# Fitting a minibinder to the helical face of FliJ

The helical face of the flagellar protein FliJ mixes aromatic rings and leucines with arginines, carboxylates and glutamines. A binder has to cover the greasy surface without stripping water from polar groups for which it offers no partner. Here a 94-residue minibinder is edited against that face, and each mutant is compared with the reference, the best design so far. All structures and outcomes are computer predictions of binding, not measurements.

Target sequence: MPVSKYELLIRLAAEKCDDAAHAMNAARQRMETARQRLQQLAQFLADYLHRRIARGEQGMSSGQWVDYQQFIERLQEAIDLQRREVDSSQIAYDKATAAWQEARKKLKALEKLQEQEELRARLREAKREQKQTDEFAARIFRESRSRI

Starting binder: DDDDDDDDADRIDELLLRAIRDIARLFVRFVFRQFGDTPQGRRVRRLLRGILARLERATDPTAALRALRQLPKIGNEFLDRIDDEDDRRRRRRR

The predicted pose of the binder on its target:
Amino acid sequence: MPVSKYELLIRLAAEKCDDAAHAMNAARQRMETARQRLQQLAQFLADYLHRRIARGEQGMSSGQWVDYQQFIERLQEAIDLQRREVDSSQIAYDKATAAWQEARKKLKALEKLQEQEELRARLREAKREQKQTDEFAARIFRESRSRI
Amino acid sequence: DDDDDDDDADRIDELLLRAIRDIARLFVRFVFRQFGDTPQGRRVRRLLRGILARLERATDPTAALRALRQLPKIGNEFLDRIDDEDDRRRRRRR
Repeated sequence: MPVSKYELLIRLAAEKCDDAAHAMNAARQRMETARQRLQQLAQFLADYLHRRIARGEQGMSSGQWVDYQQFIERLQEAIDLQRREVDSSQIAYDKATAAWQEARKKLKALEKLQEQEELRARLREAKREQKQTDEFAARIFRESRSRI
Repeated sequence: DDDDDDDDADRIDELLLRAIRDIARLFVRFVFRQFGDTPQGRRVRRLLRGILARLERATDPTAALRALRQLPKIGNEFLDRIDDEDDRRRRRRR
């Protein structure tokens, strides 16, 4: 049997599906890393605020207050930056997942078309074999009737 | 388009590393003002400087964040010990 056009198209679609799966896995890892980093920053802030250094119950010099404000502001900026990365990486993961699902759907559609073509080919071959059998039987029947 | 996404992720990593280092420096400066020039304070400063040096060399923000989280534990632990010594001195002087 010659290679069908579906076989080539299936090979190309499978390659695209594999590529999309790799991109989806990379995006998932980026998202998971971003979430872990945000959690670590949030925990650092919680650890610091829970400790007596952050409570301010003992009062602060003007220098200590400025240092505290700079520290809190810089930490909040880092948390905000990482929140945006979590949001961005979530969007990227959702997009990669949708692309993989679309590539998989196209691959399945092509596999179904190949399956249908194979079934039609088997039915055509069975029909040819039945016709040959019927022609042979008809010839034998005619030959037996014409002999005495 | 894929190159633009990779560039953005590398840029975010660089910004986060810079932020982690800035946060660590600010935290250590704030903590250094809590300790006088005592043997315990000098030891705390040495330990915190060691972590800062590691953060300056770090290229992986996840590892840098783990190191950053060690700073409050070290600083607060030594502050607790200093308070305990001050309480013992006060009780002896009475």

The binder engages FliJ mainly through helices 1 and 3. Every swap is in the binder, and the residues it contacts are the target's.

## The aromatic centre and its borders

I23M changes a helix 1 isoleucine nestled among target F44, F71, R74 and L75. The mutant scores below the reference. Methionine keeps the other partners but loses F44, suggesting that a branched side chain fills this space better than a slender, flexible one.

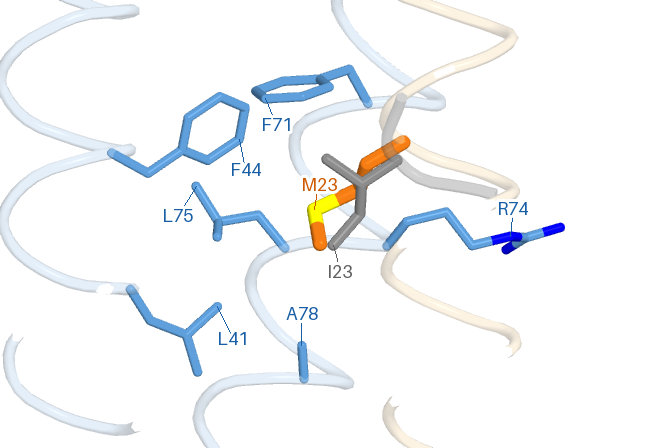
I23M among target F44, F71, R74 and L75, with the old side chain gray, the new one orange and target residues blue. Throughout, dashed lines are the polar contacts of just the one model drawn; a bond that most other predictions lack is treated as absent in the text.

T62V replaces a helix 3 threonine that hydrogen-bonds to target R37. It is predicted to impair binding severely, and the binder can no longer be placed with confidence. Valine has much the same shape without the hydroxyl, but there is no reliable structure to show whether the missing bond is the cause.

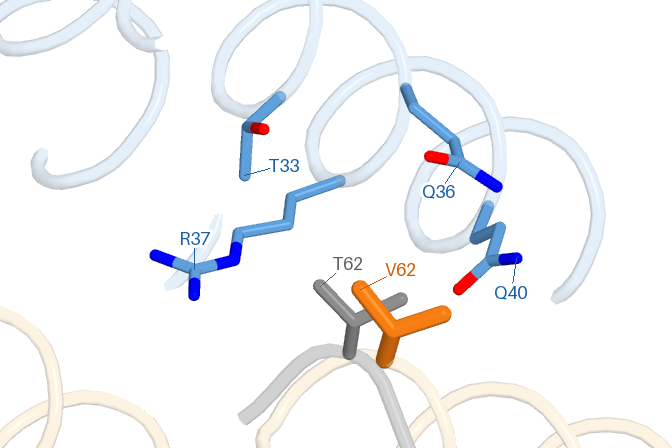
T62V beside target T33, Q36, R37 and Q40.

In L16F+L26Q+R33H, the original L16 only skims FliJ, L26 rests against target Q70, F71 and R74, and R33 pairs with D67 and bonds to the G63 backbone. This combination underperforms in silico. The phenylalanine reaches R37 and Q82, the glutamine loses Q70, and the histidine meets Q64 while holding D67 by a hydrogen bond. Contacts also lapse elsewhere, including binder D60's salt bridge to R37, so the cost may be spread out.

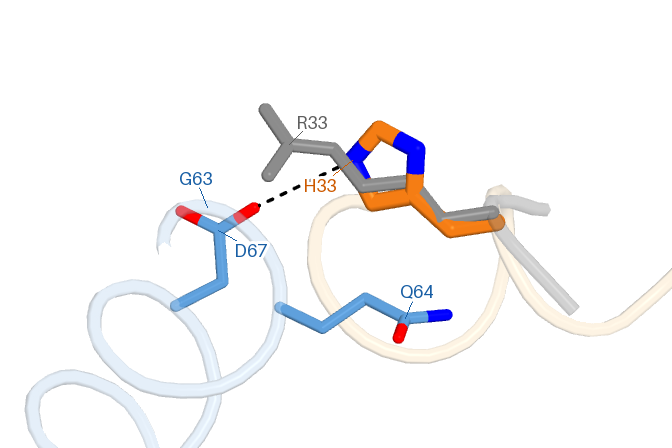
R33H near target G63, Q64 and D67.

R18L+I23F+F27W alters an arginine that grazes target R74, the central isoleucine, and a phenylalanine lying against Y48 and F71. It comes out far behind in the prediction, with no dependable binding mode. Enlarging two neighbouring interface residues plausibly overfills the centre, though no single swap can be blamed.

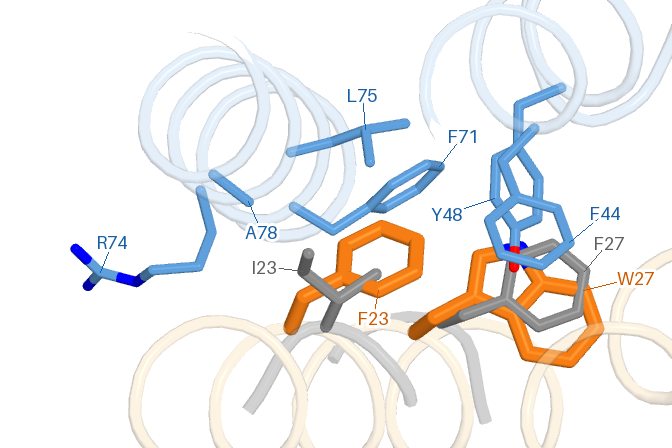
I23F and F27W facing target F44, Y48, F71 and L75.

L15F+F30L+L65E changes three hydrophobic contacts: L15 with target L81, F30 with M60, Q64 and D67, and L65 with R37, Q40 and L41. The set is predicted to be strongly deleterious, leaving the complex uncertain. Burying a carboxylate beside L41 could be expensive, as could losing the ring at position 30.

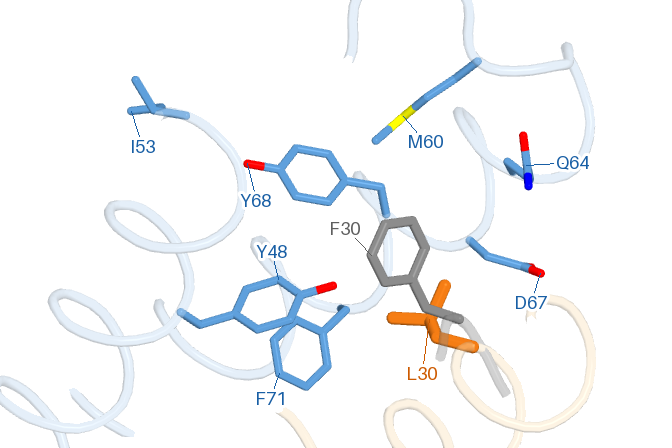
F30L amid target Y48, M60, Q64, D67 and Y68.

## The polar ends of the site

D13E+P72S+D83N edits an aspartate paired with target R37, a proline against F44, and an aspartate with no consistent partner. The mutant scores below the reference. The R37 bridge and F44 contact survive and the asparagine bonds to R55, while binder Q34 gains a bond to Q64 and binder R69 slips off Q40. These contacts do not readily explain the decline.

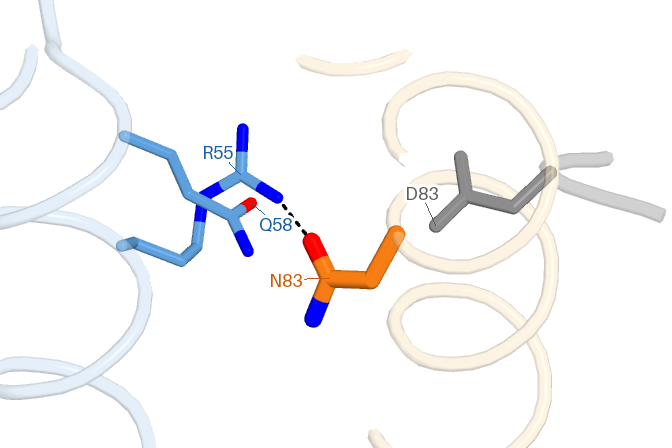
D83N near target R55 and Q58, with the old binder laid onto the new pose.

I12H+D60Y+T62W replaces an isoleucine touching target E85, along with the aspartate and threonine that both hold R37. The net effect is predicted to be neutral. Histidine spreads across L81, Q82 and E85 and hydrogen-bonds to Q82, whereas the two aromatics make little contact. A gain at position 12 may offset losses at R37. Either way, the bond from position 62 appears dispensable here, so its loss is an incomplete explanation for T62V.

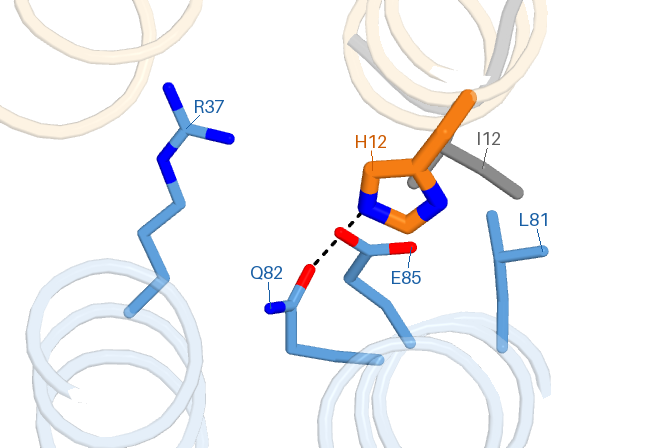
I12H with target R37, L81, Q82 and E85.

With F30K+L65V+N76D, the swaps fall on the ring beside target M60, the leucine over R37, Q40 and L41, and an asparagine against R51. Binding is predicted to suffer. The new aspartate forms a salt bridge with R51, but the lysine lands near the like charge of R52, and valine no longer reaches R37. Binder I23 and F27 also lose aromatic partners, so poorer packing probably outweighs the added ion pairing.

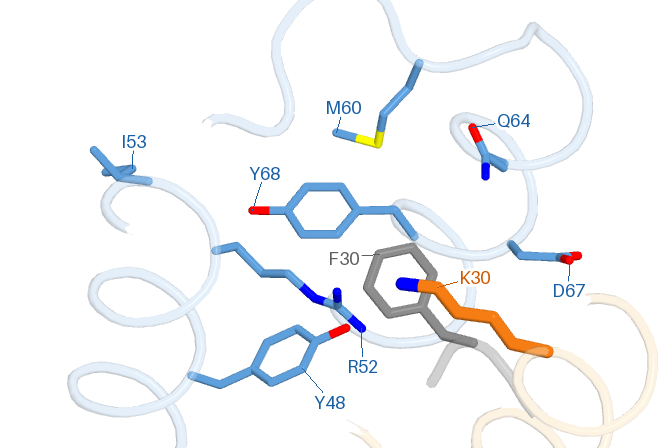
F30K among target Y48, R52, M60, Q64 and D67.

D22Q+P61E+D83Y changes an aspartate bridged to target R74, a proline leaning on R37, and the unpartnered D83. It underperforms badly in silico and yields no trustworthy placement. Replacing the proline might disturb the start of helix 3, but the three effects cannot be separated.

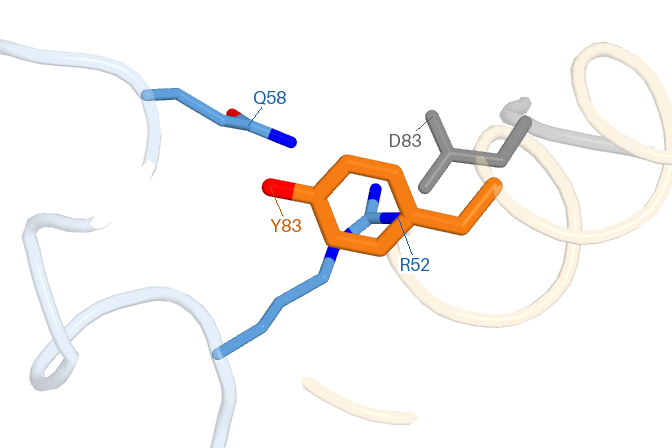
D83Y near target R52 and Q58, with the mutant laid onto the earlier design's pose.

R29Y swaps an arginine that pairs with target D67 and hydrogen-bonds to Q70. This one comes out behind in the prediction. Tyrosine finds no lasting partner, and new polar contacts from helix 3 to Q40 and R55 do not compensate. Arginine's reach and charge seem useful at this edge.

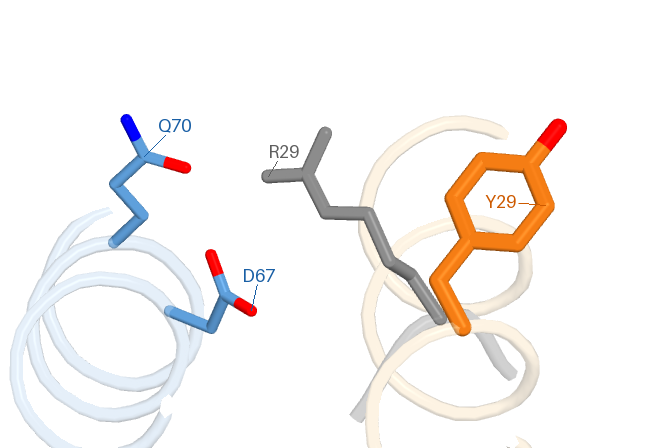
R29Y opposite target D67 and Q70.

T62S returns to the threonine bonded to target R37. It scores about level with the reference, which is still the starting design. Serine preserves the hydrogen bond, implying that threonine's methyl group contributes little.

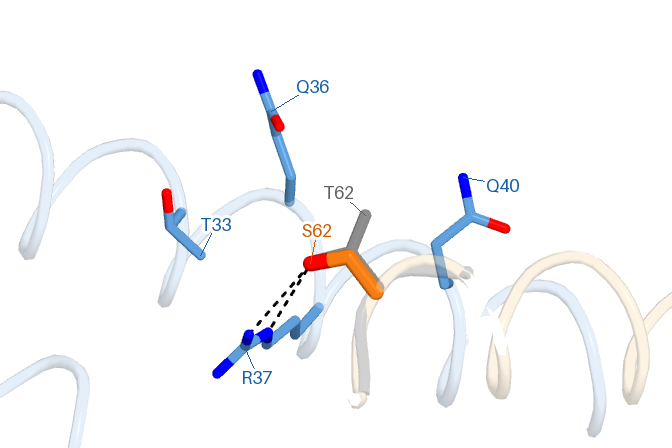
T62S alongside target T33, Q36, R37 and Q40.

## Around target F44 and Y48

L68F puts a ring in place of a helix 3 leucine that touches target F44. The swap is predicted to impair binding greatly, and no credible complex emerges. Aromatic rings can pair favourably, but the likely reading is that this spot has no room for the extra bulk.

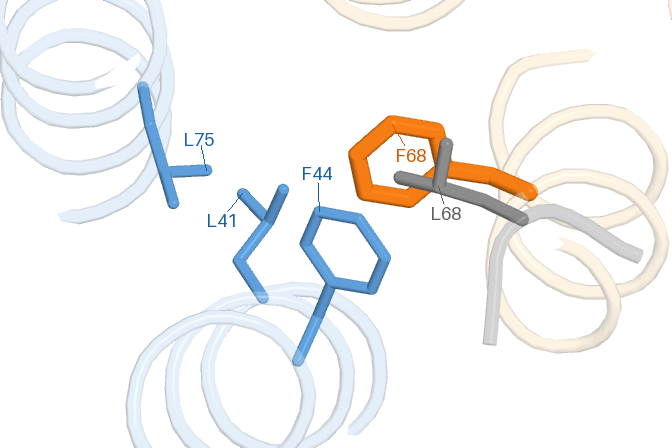
L68F next to target L41, F44 and L75.

V31Y puts a ring in place of a helix 1 valine that makes no persistent contact with FliJ. The mutant outperforms the reference in silico and takes its place. Tyrosine lightly brushes target Y48 and R52, perhaps extending the aromatic patch with a tip that tolerates water. So light a contact may not be the whole explanation: in this design, binder F30 also lies against Y48 and Y68.

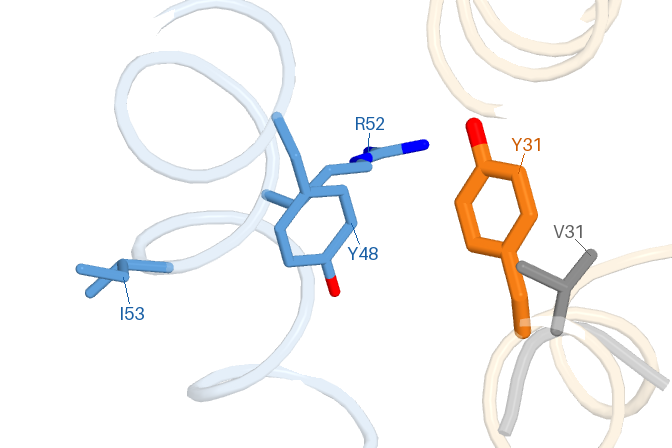
V31Y by target Y48, R52 and I53.

On the V31Y background, F30D+P61I+R69Y alters the ring against target Y48, D67 and Y68, the proline on R37, and an arginine that runs along Q40, Q43 and F44 to pair with D47. It scores far below the reference, and its docking is unresolved. Plausible causes include a carboxylate placed near D67 and removal of the charge that complements D47.

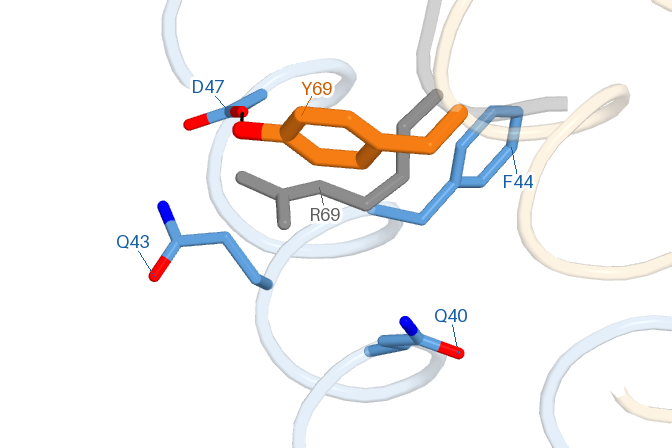
R69Y with target Q40, Q43, F44 and D47.

R18Y+L26I+F27Y changes the arginine at the fringe of target R74, the leucine on Q70 and F71, and the phenylalanine now set among F44, Y48 and F71. The prediction puts it far behind, without a well-defined binding mode. The two central swaps are chemically modest, so this region may be sensitive to a shifted branch or a buried hydroxyl, although R18Y could contribute too.

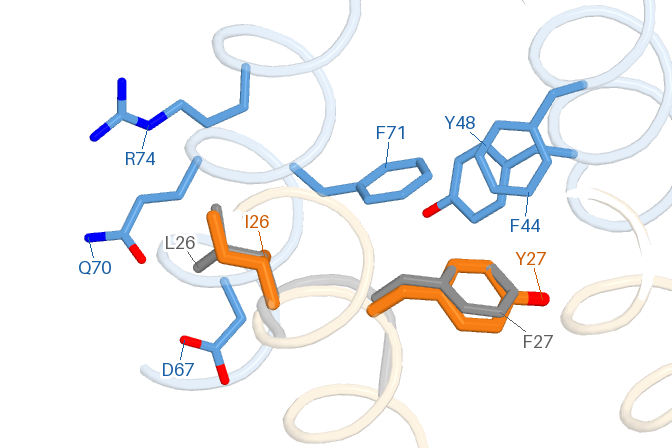
L26I and F27Y against target F44, Y48, Q70 and F71.

## The charged rim

I12H+D22K+R33S replaces the isoleucine now touching target L81, the aspartate paired with R74, and the arginine that meets Q64 and pairs with D67. Together they are predicted to improve binding, and all three join V31Y in the reference. Histidine again spans L81, Q82 and E85 with a bond to Q82, serine bonds to Q64, and binder L16 settles onto L81, while the lysine hardly contacts R74. The gain comes despite giving up both salt bridges. Histidine is an attractive explanation, but it is never tested alone.

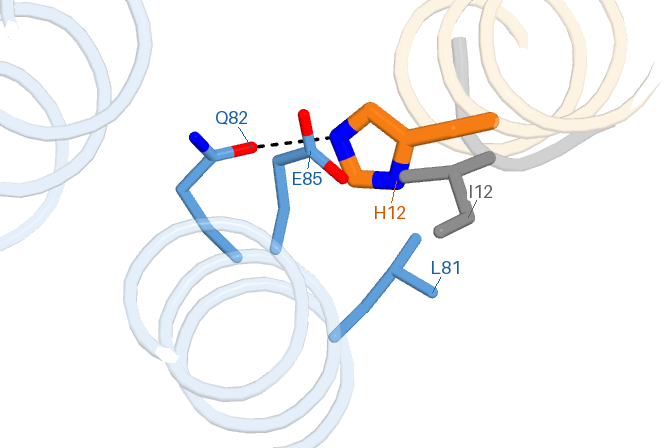
I12H facing target L81, Q82 and E85.

T62D places a carboxylate where threonine hydrogen-bonds to target R37. It is predicted to be neutral and is not carried forward. The aspartate forms a salt bridge with R37, but binder D60 loses its own, and binder L16 leaves L81. The arginine seems simply to exchange one acidic partner for another.

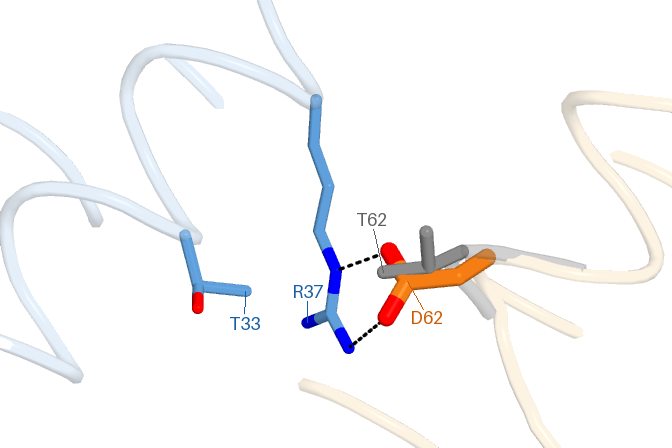
T62D near target T33 and R37.

D83A trims an aspartate that, in the current reference, pairs with target R51 and R55. The mutant scores about the same, so the aspartate stays. Alanine makes only glancing contact with R55, which suggests that these peripheral bridges earn little more than the cost of taking their charges out of water.

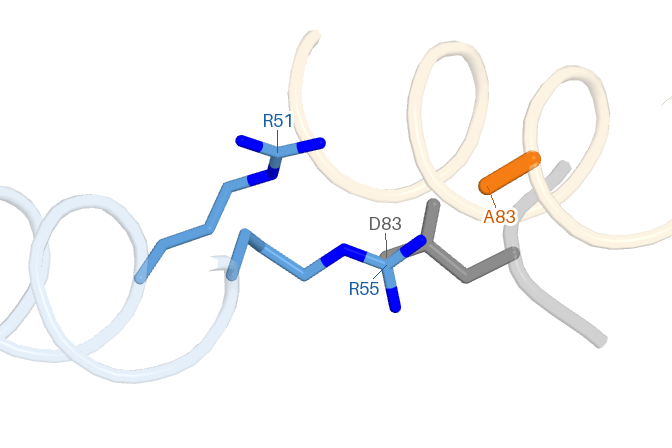
D83A beside target R51 and R55.

## The interface as a whole

The best design is I12H+D22K+V31Y+R33S. It comes out far ahead of the start in the prediction, and its interface is modelled with confidence.

Final binder: DDDDDDDDADRHDELLLRAIRKIARLFVRFYFSQFGDTPQGRRVRRLLRGILARLERATDPTAALRALRQLPKIGNEFLDRIDDEDDRRRRRRR

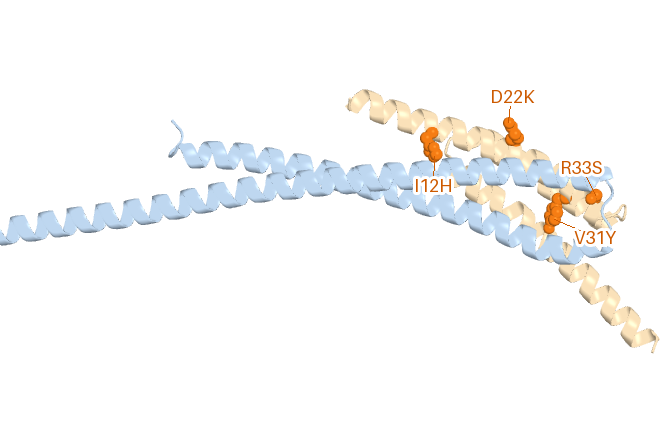
The final complex, with FliJ pale blue, the binder pale orange and side chains that differ from the start as orange spheres.

The predictions favor a closely fitted hydrophobic centre over target F44, Y48, F71 and L75. Single swaps support isoleucine at binder position 23, leucine at 68, and tyrosine at 31, which rests against Y48 in the final model. Combined mutants argue less directly for keeping L26, F27, F30 and L65.

Around that centre, the favored design offers histidine at 12 to target Q82, arginine at 69 to D47, and acids at 13 and 60 to R37. Arginine is preferred to tyrosine at 29, and position 62 accepts threonine, serine or aspartate but not valine. The salt bridges from positions 22, 33 and 83 appear expendable in the backgrounds tested. What the predictions discourage is extra bulk or charge in the packed centre, and trading that packing for more ion pairs at the rim.